# Side-chain swaps in a minibinder against a rubrerythrin-domain protein

The target was a rubrerythrin diiron-binding domain-containing protein from Planctomycetota.

Target sequence: MAQILKLINDDEALRIASNLEKEGYSFYTAVAKNTKDSDSKRMFTQLAEAEKKHLAVFEELRANLHARKGQIPWGEEDDLVSAYLRNLIDTGIFTGSEKKSAVKKKDITETEACRVGIQTEKDSILFFGEASRLCRDRRGRKMFKSLIDEEKQHLTDLARHLRHLRQKKG

Starting binder: GESAEARLRRLRASVIRLLRRIYHFLITLKAQLESGDDDDDLAPFYTEEEVEAKADAILAFLRANGVTFEELEEEAEEERRR

Folding the sequences together gives this model.
């Protein structure tokens, strides 16, 4: 276990991170669109924007890694890799099926959306924490650490909002 | 260069390695929640039941991908000795 295989390839970690952020962006965007409560809509919109910013950061880091190695960044046309990533994210490990259901149904309550959002932030914190520890690239490690701090703030905000919604509705 | 199959193999290996580490983190967090000694600022957001359920889901995935429980236990004991 002390072999070079204990070190993660930074591009692979960034690709997984990008797919998590894509799923989160889709989820928060759909919920924000269908939510009528202005405070909830504003919060979900801000969370969607944060996921979009994170995705852009990951894609820039991936491009830089490929430029340094003289490689072209991975495309989305690789069916085997894309199918694997979709299946992985759809497992109970990453809350993927709940996010996709919320996007499709468009009738999720604000309370349930907060609950799914809380699980989404928890999944990101778990992944980014361990990815940071395995990341060889110093910029990648710093980036994951910064994102963990941001995701913890999102978790706190969602949990506080969920408590507010439950008190309002009983 | 690199074929899609080779990229997939590397990605799977990286996923498995990350999930082994997340599994061990969750086991540690569960122990902290059980003892009431929760130094982690994430502890208020978790119940023991949530942590166990997530750890079980990861364990099931790892076992389906050829990682044995014995390997995970050996890794956990090695981590504790550090």
């Amino acid at each position: 276990m002390a072999q070079i295989l204990k070190l993660i390839n930074d591009d692979e970690a960034l690709r997984i991170a990008s797919n998590l952020e894509k799923e989160g962006y889709s989820f928060y965007t759909a919920v924000a669109k269908n939510t009528k409560d202005s405070d909830s809509k504003r919060m979900f919109t801000q969370l969607a924007e944060a996921e979009k910013k994170h995705l852009a950061v990951f894609e820039e880091l991936r491009a830089n890694l490929h430029a340094r190695k003289g490689q072209i960044p991975w495309g989305e046309e690789d069916d085997l890799v894309s199918a694997y990533l979709r299946n992985l994210i759809d497992t109970g490990i990453f809350t993927g099926s709940e996010k996709k259901s919320a996007v499709k149904k468009k009738d999720i309550t604000e309370t349930e959306a907060c609950r799914v959002g809380i699980q989404t932030e928890k999944d990101s914190i778990l992944f980014f924490g361990e990815a940071s520890r395995l990341c060889r690239d110093r910029r990648g490690r710093k980036m994951f650490k910064s994102l963990i701090d941001e995701e913890k703030q999102h978790l706190t905000d969602l949990a506080r909002h969920l408590r507010h919604l439950r008190q309002k509705k009983g | 260069g690199e074929s899609a199959e080779a990229r997939l193999r590397r990605l799977r290996a990286s996923v498995i390695r990350l999930l082994r580490r997340i599994y061990h983190f969750l086991i540690t967090l569960k122990a902290q929640l059980e003892s009431g000694d929760d130094d982690d600022d994430l502890a208020p957001f978790y119940t023991e039941e949530e942590v166990e359920a997530k750890a079980d889901a990861i364990l099931a995935f790892l076992r389906a991908n050829g990682v044995t429980f014995e390997e995970l236990e050996e890794e956990a004991e090695e981590e504790r000795r550090r």

All structures and binding effects described here were computed predictions, not experimental measurements.

## 1. E5D + R7I + R82E

In the binder's first helix, E5 touched target L80, while R7 met W74 and formed a salt bridge with D78. The binder's terminal R82 lay near target K6, a like charge. The variant was predicted to be neutral. The replacements made only fleeting contacts, suggesting that the original ones mattered little.

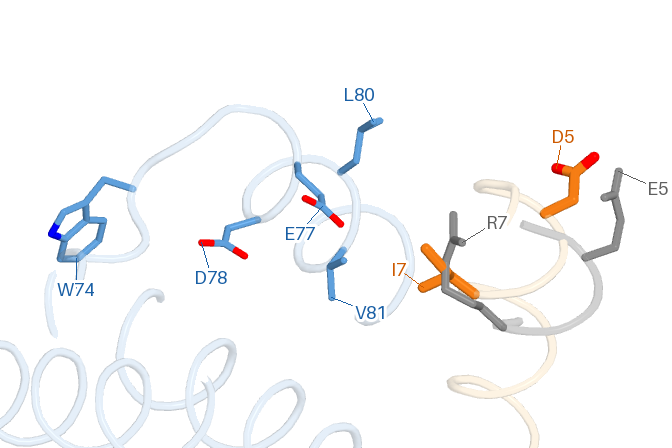
R7I and E5D near target W74, D78 and L80, with old side chains gray, new ones orange and target residues blue. Each close-up shows one of several predicted models, with close polar atoms joined by dashes; a bond that most other predictions lack is treated as absent in the text.

## 2. E75D

Binder E75, in the third helix, had no lasting target contact. Shortening it left the ranking essentially unchanged. D75 only grazed target Q3, consistent with a peripheral position.

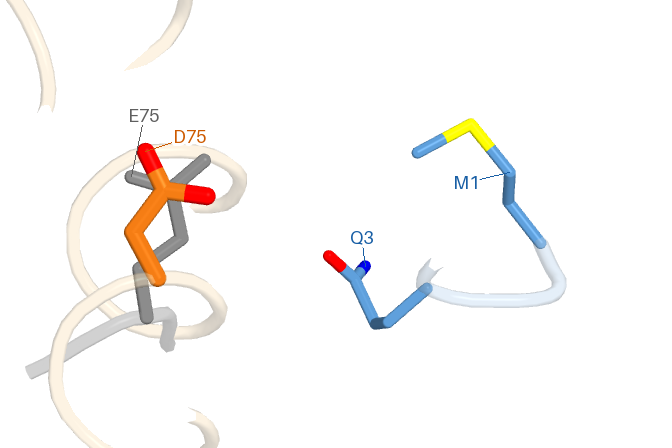
E75D near target M1 and Q3.

## 3. L18I

Binder L18, in the first helix, rested against target F127, E130 and L134. The swap was expected to enhance affinity and became the baseline. I18 retained only F127, so the contacts did not explain the gain. Isoleucine branches closer to the backbone and may have fitted better.

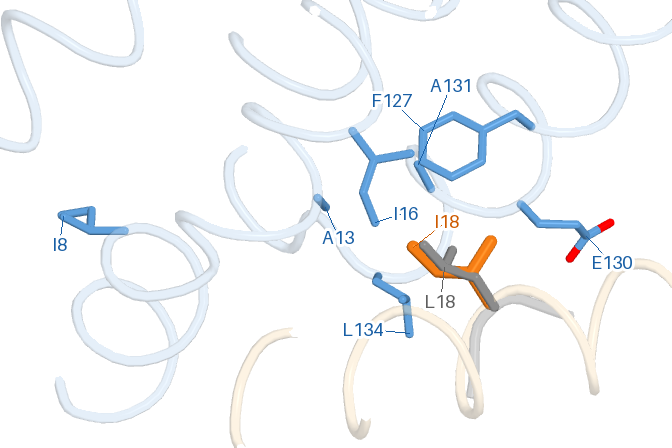
L18I beside target F127, E130 and L134.

## 4. L11V + D41I + A57L

Binder L11 touched target E12, I16, Y84 and L85. The binder's loop residue D41 paired with target K152, and its second-helix A57 brushed target I93. The combination ranked about level with the baseline. V11 exchanged target I16 for V81, I41 touched K152 without a salt bridge, and L57 reached G92. Gains and losses may have cancelled.

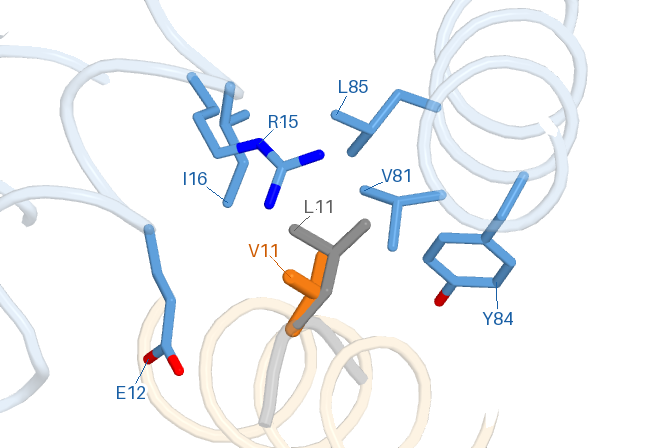
L11V among target I16, V81, Y84 and L85.

## 5. Y46W

The binder's loop residue Y46 lay against target K122. Tryptophan was predicted to be neutral. Its larger ring also reached target L126, but contacts slipped elsewhere, possibly offsetting the addition.

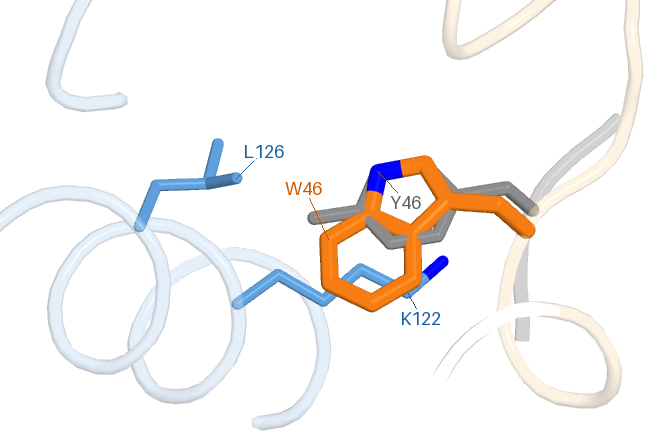
Y46W beside target K122 and L126.

## 6. R7Y

Binder R7 formed a salt bridge with target D78. Tyrosine was expected neither to help nor to hurt. It hydrogen-bonded to target D11 and touched E12, R15, W74 and V81, so more contacts did not necessarily mean a better prediction.

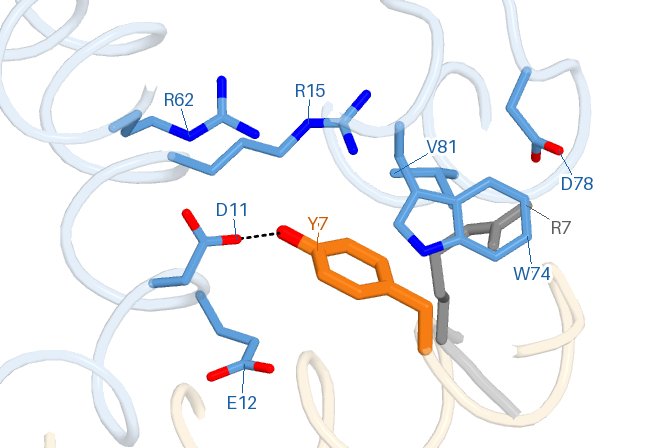
R7Y near target D11, W74, D78 and V81.

## 7. I16A

Binder I16, in the first helix, made no persistent contact with the target. The variant ranked much like the baseline. Alanine made none either, which probably explained the tolerance.

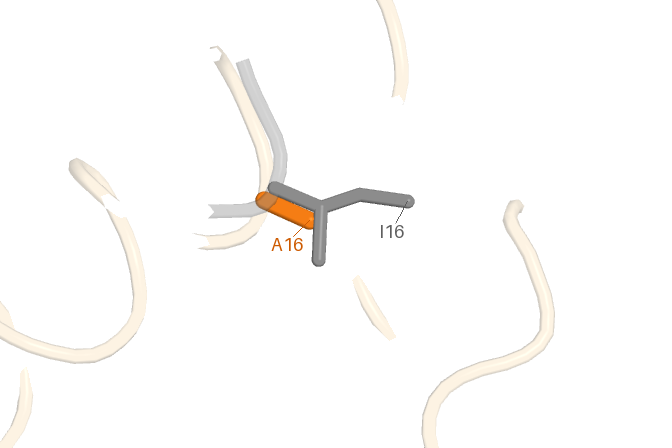
I16A, with no target residue close enough to show.

## 8. F25R

Binder F25, further along that helix, leaned on target L126. Arginine was predicted to be beneficial and was carried forward. R25 kept that contact, while binder I18 gained target A131 and binder L42 moved from target K152 to L126. A positive charge near target E130 may have helped, although no salt bridge to it appeared at this stage.

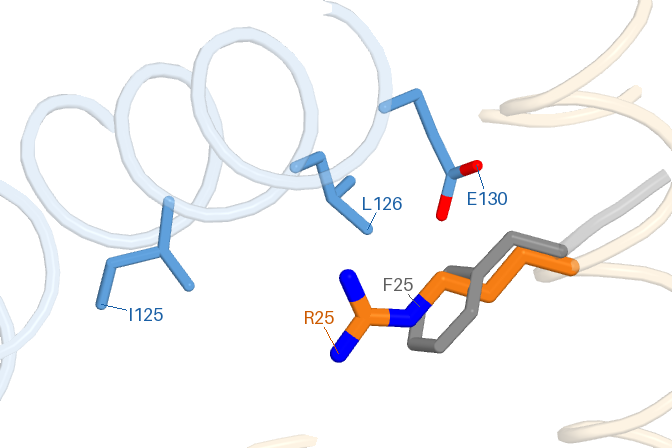
F25R near target I125, L126 and E130.

## 9. R7L + R21F + E50D

Binder R7, R21 and E50 formed salt bridges with target D78, E130 and K122, respectively. R21 also touched target L134 and the like-charged R133. Predicted binding hardly changed. L7 met target V81, F21 lay against E130 and L134, and D50 preserved the K122 bridge. At position 21, relief from repulsion may have balanced the lost attraction.

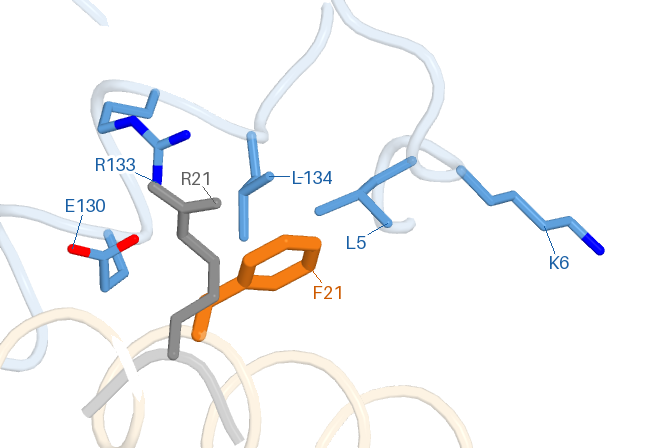
R21F beside target E130, R133 and L134.

## 10. L11K + L26V + E50S

Binder L11 sat against target E12, I16, Y84 and L85, binder L26 touched target L126, and binder E50 paired with target K122. This variant was far less likely to bind, by the model.

K11 formed salt bridges with target D11, E12 and E77, but approached the positive R15 and abandoned I16, Y84 and L85. V26 retained its contact, whereas S50 lost its partner. Both the vacated hydrophobic patch and the broken K122 bridge were plausible causes, but neither was isolated.

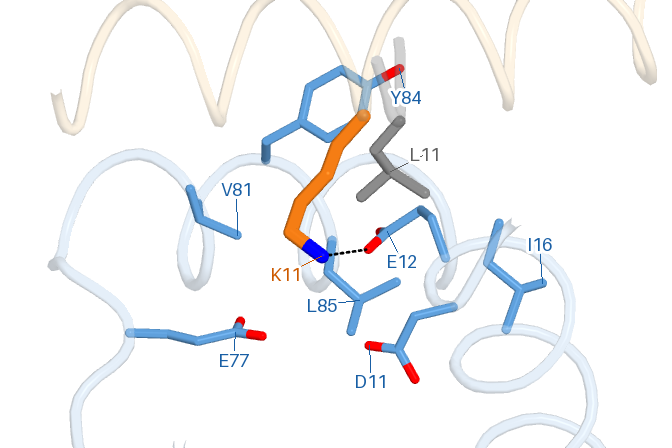
L11K near target D11, E12, E77 and Y84.

## 11. R12I

Binder R12, in the first helix, rested on target Y84. The swap was predicted to be neutral. Isoleucine touched the same ring, suggesting that this contact relied on hydrocarbon rather than charge.

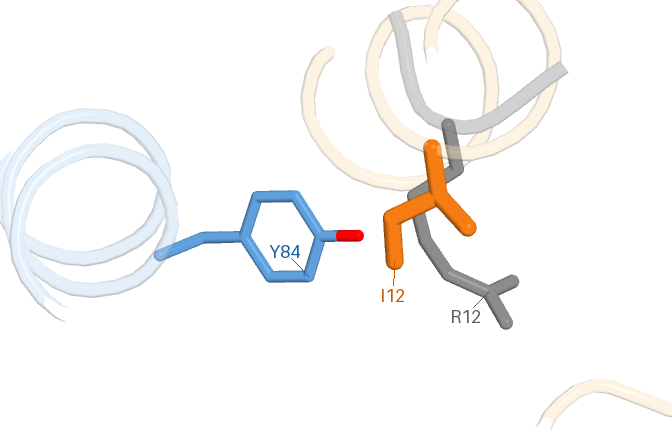
R12I beside target Y84.

## 12. I18F + R25F + I27L

Binder I18 contacted target I8, F127 and A131, binder R25 touched target L126, and binder I27 had no stable partner. Together the swaps were expected to reduce affinity.

F18 spread across target A13, F127, E130, A131 and L134 but left I8. F25 kept L126, and L27 stayed off the interface. Undoing the favorable F25R probably contributed, so the bulkier F18 could not be blamed independently.

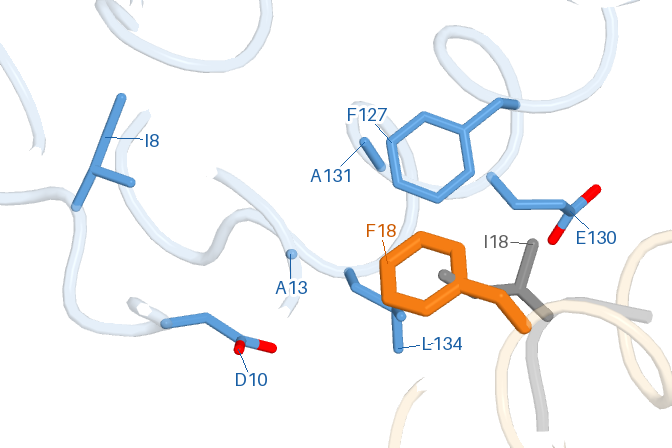
I18F among target I8, F127, A131 and L134.

## 13. F61L

Binder F61, in the second helix, covered target L88 and I93. Leucine made no appreciable difference to the ranking. It kept only I93, so a smaller hydrophobic group apparently sufficed.

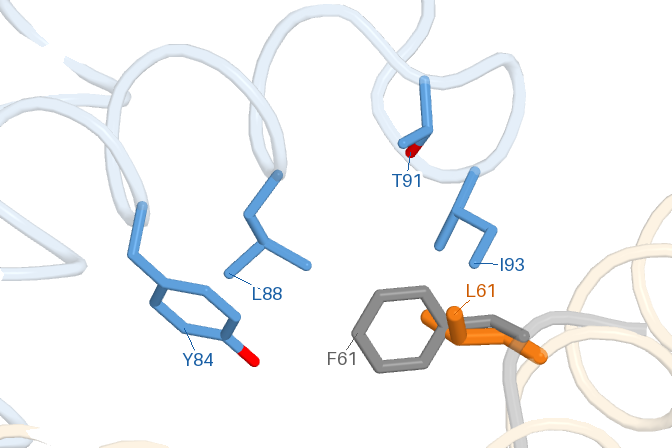
F61L near target L88 and I93.

## 14. S14A

Binder S14, in the first helix, touched target I8 and E12. Removing its hydroxyl was predicted to be neutral. Alanine preserved both contacts, implying that the hydroxyl added little.

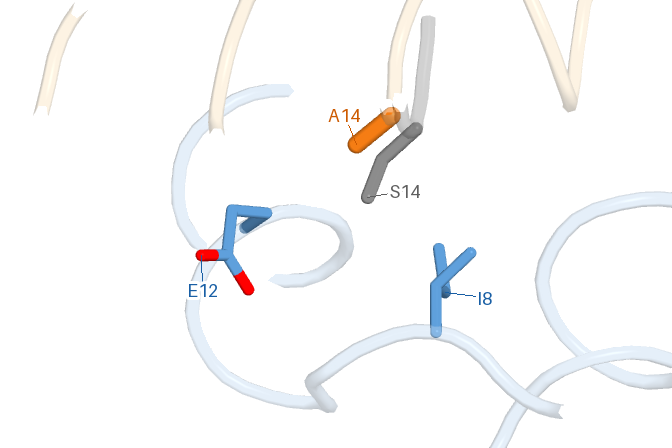
S14A beside target I8 and E12.

## 15. S14T + V15S + I58V

Binder S14 met target I8 and E12, binder V15 met target I16 and L88, and binder I58, in the second helix, met target I93. The variant ranked better and became the baseline.

T14 additionally reached target A13, S15 traded hydrophobic contacts for a hydrogen bond to Y84, and V58 retained I93. Binder R17 also gained a hydrogen bond to the target's L7 backbone, and binder L19 reached target F94. The helix may have seated more snugly, though no single swap could be credited.

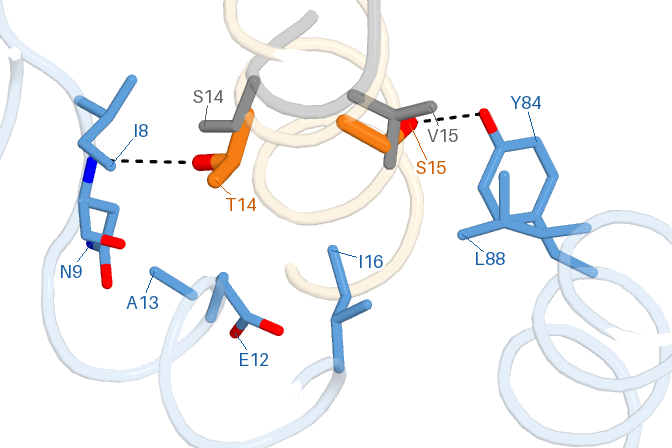
S14T and V15S near target I8, E12, A13 and Y84.

## 16. R10L + R25W + L26V

Binder R10 touched target N9 and formed a salt bridge with E12. Binder R25 by now paired with target E130 and, like binder L26, touched target L126. The combination was predicted to be deleterious.

L10 and V26 barely reached their partners, while W25 kept only L126. Binder K54 also lost its hydrogen bond to the target's G92 backbone. The missing salt bridges and looser packing were likely contributors, but could not be separated.

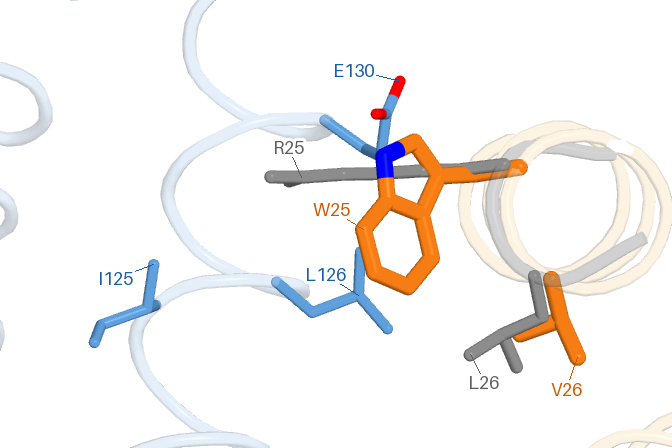
R25W and L26V near target L126 and E130.

## What the predictions favored

The best design carried S14T + V15S + L18I + F25R + I58V. It ranked far better than the start, with a confidently predicted interface.

Final binder: GESAEARLRRLRATSIRILRRIYHRLITLKAQLESGDDDDDLAPFYTEEEVEAKADAVLAFLRANGVTFEELEEEAEEERRR

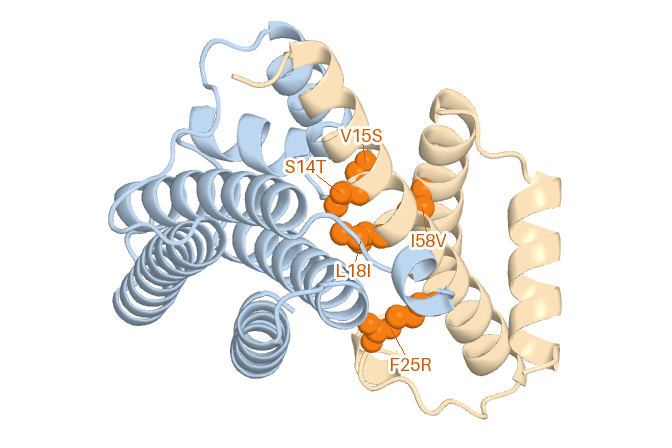
The final complex, with the target pale blue, the binder pale orange and changed side chains as orange spheres.

The predictions favored a hydrophobic core along the binder's first helix: an aliphatic residue at 11 against target Y84 and L85, isoleucine at 18 against F127, and L19 against I93 and F94. Small hydroxyl-bearing residues at 14 and 15 were favored in combination with V58, which joined binder F61 around target I93.

Around that core, the favored design matched charges. Binder R25 and R10 paired with target E130 and E12, an acidic residue at 50 met target K122, and binder K54 engaged target D123 and the G92 and I93 backbone. The binder's L42 and F45 added loop packing, although neither was varied. Binder positions 7, 12, 16 and 75 tolerated the swaps tried.

The clearest thing to avoid was an aromatic residue in place of R25. Lysine at 11, serine at 50, phenylalanine at 18, leucine at 10 and valine at 26 also warranted caution, though each appeared only within combinations predicted to bind less well.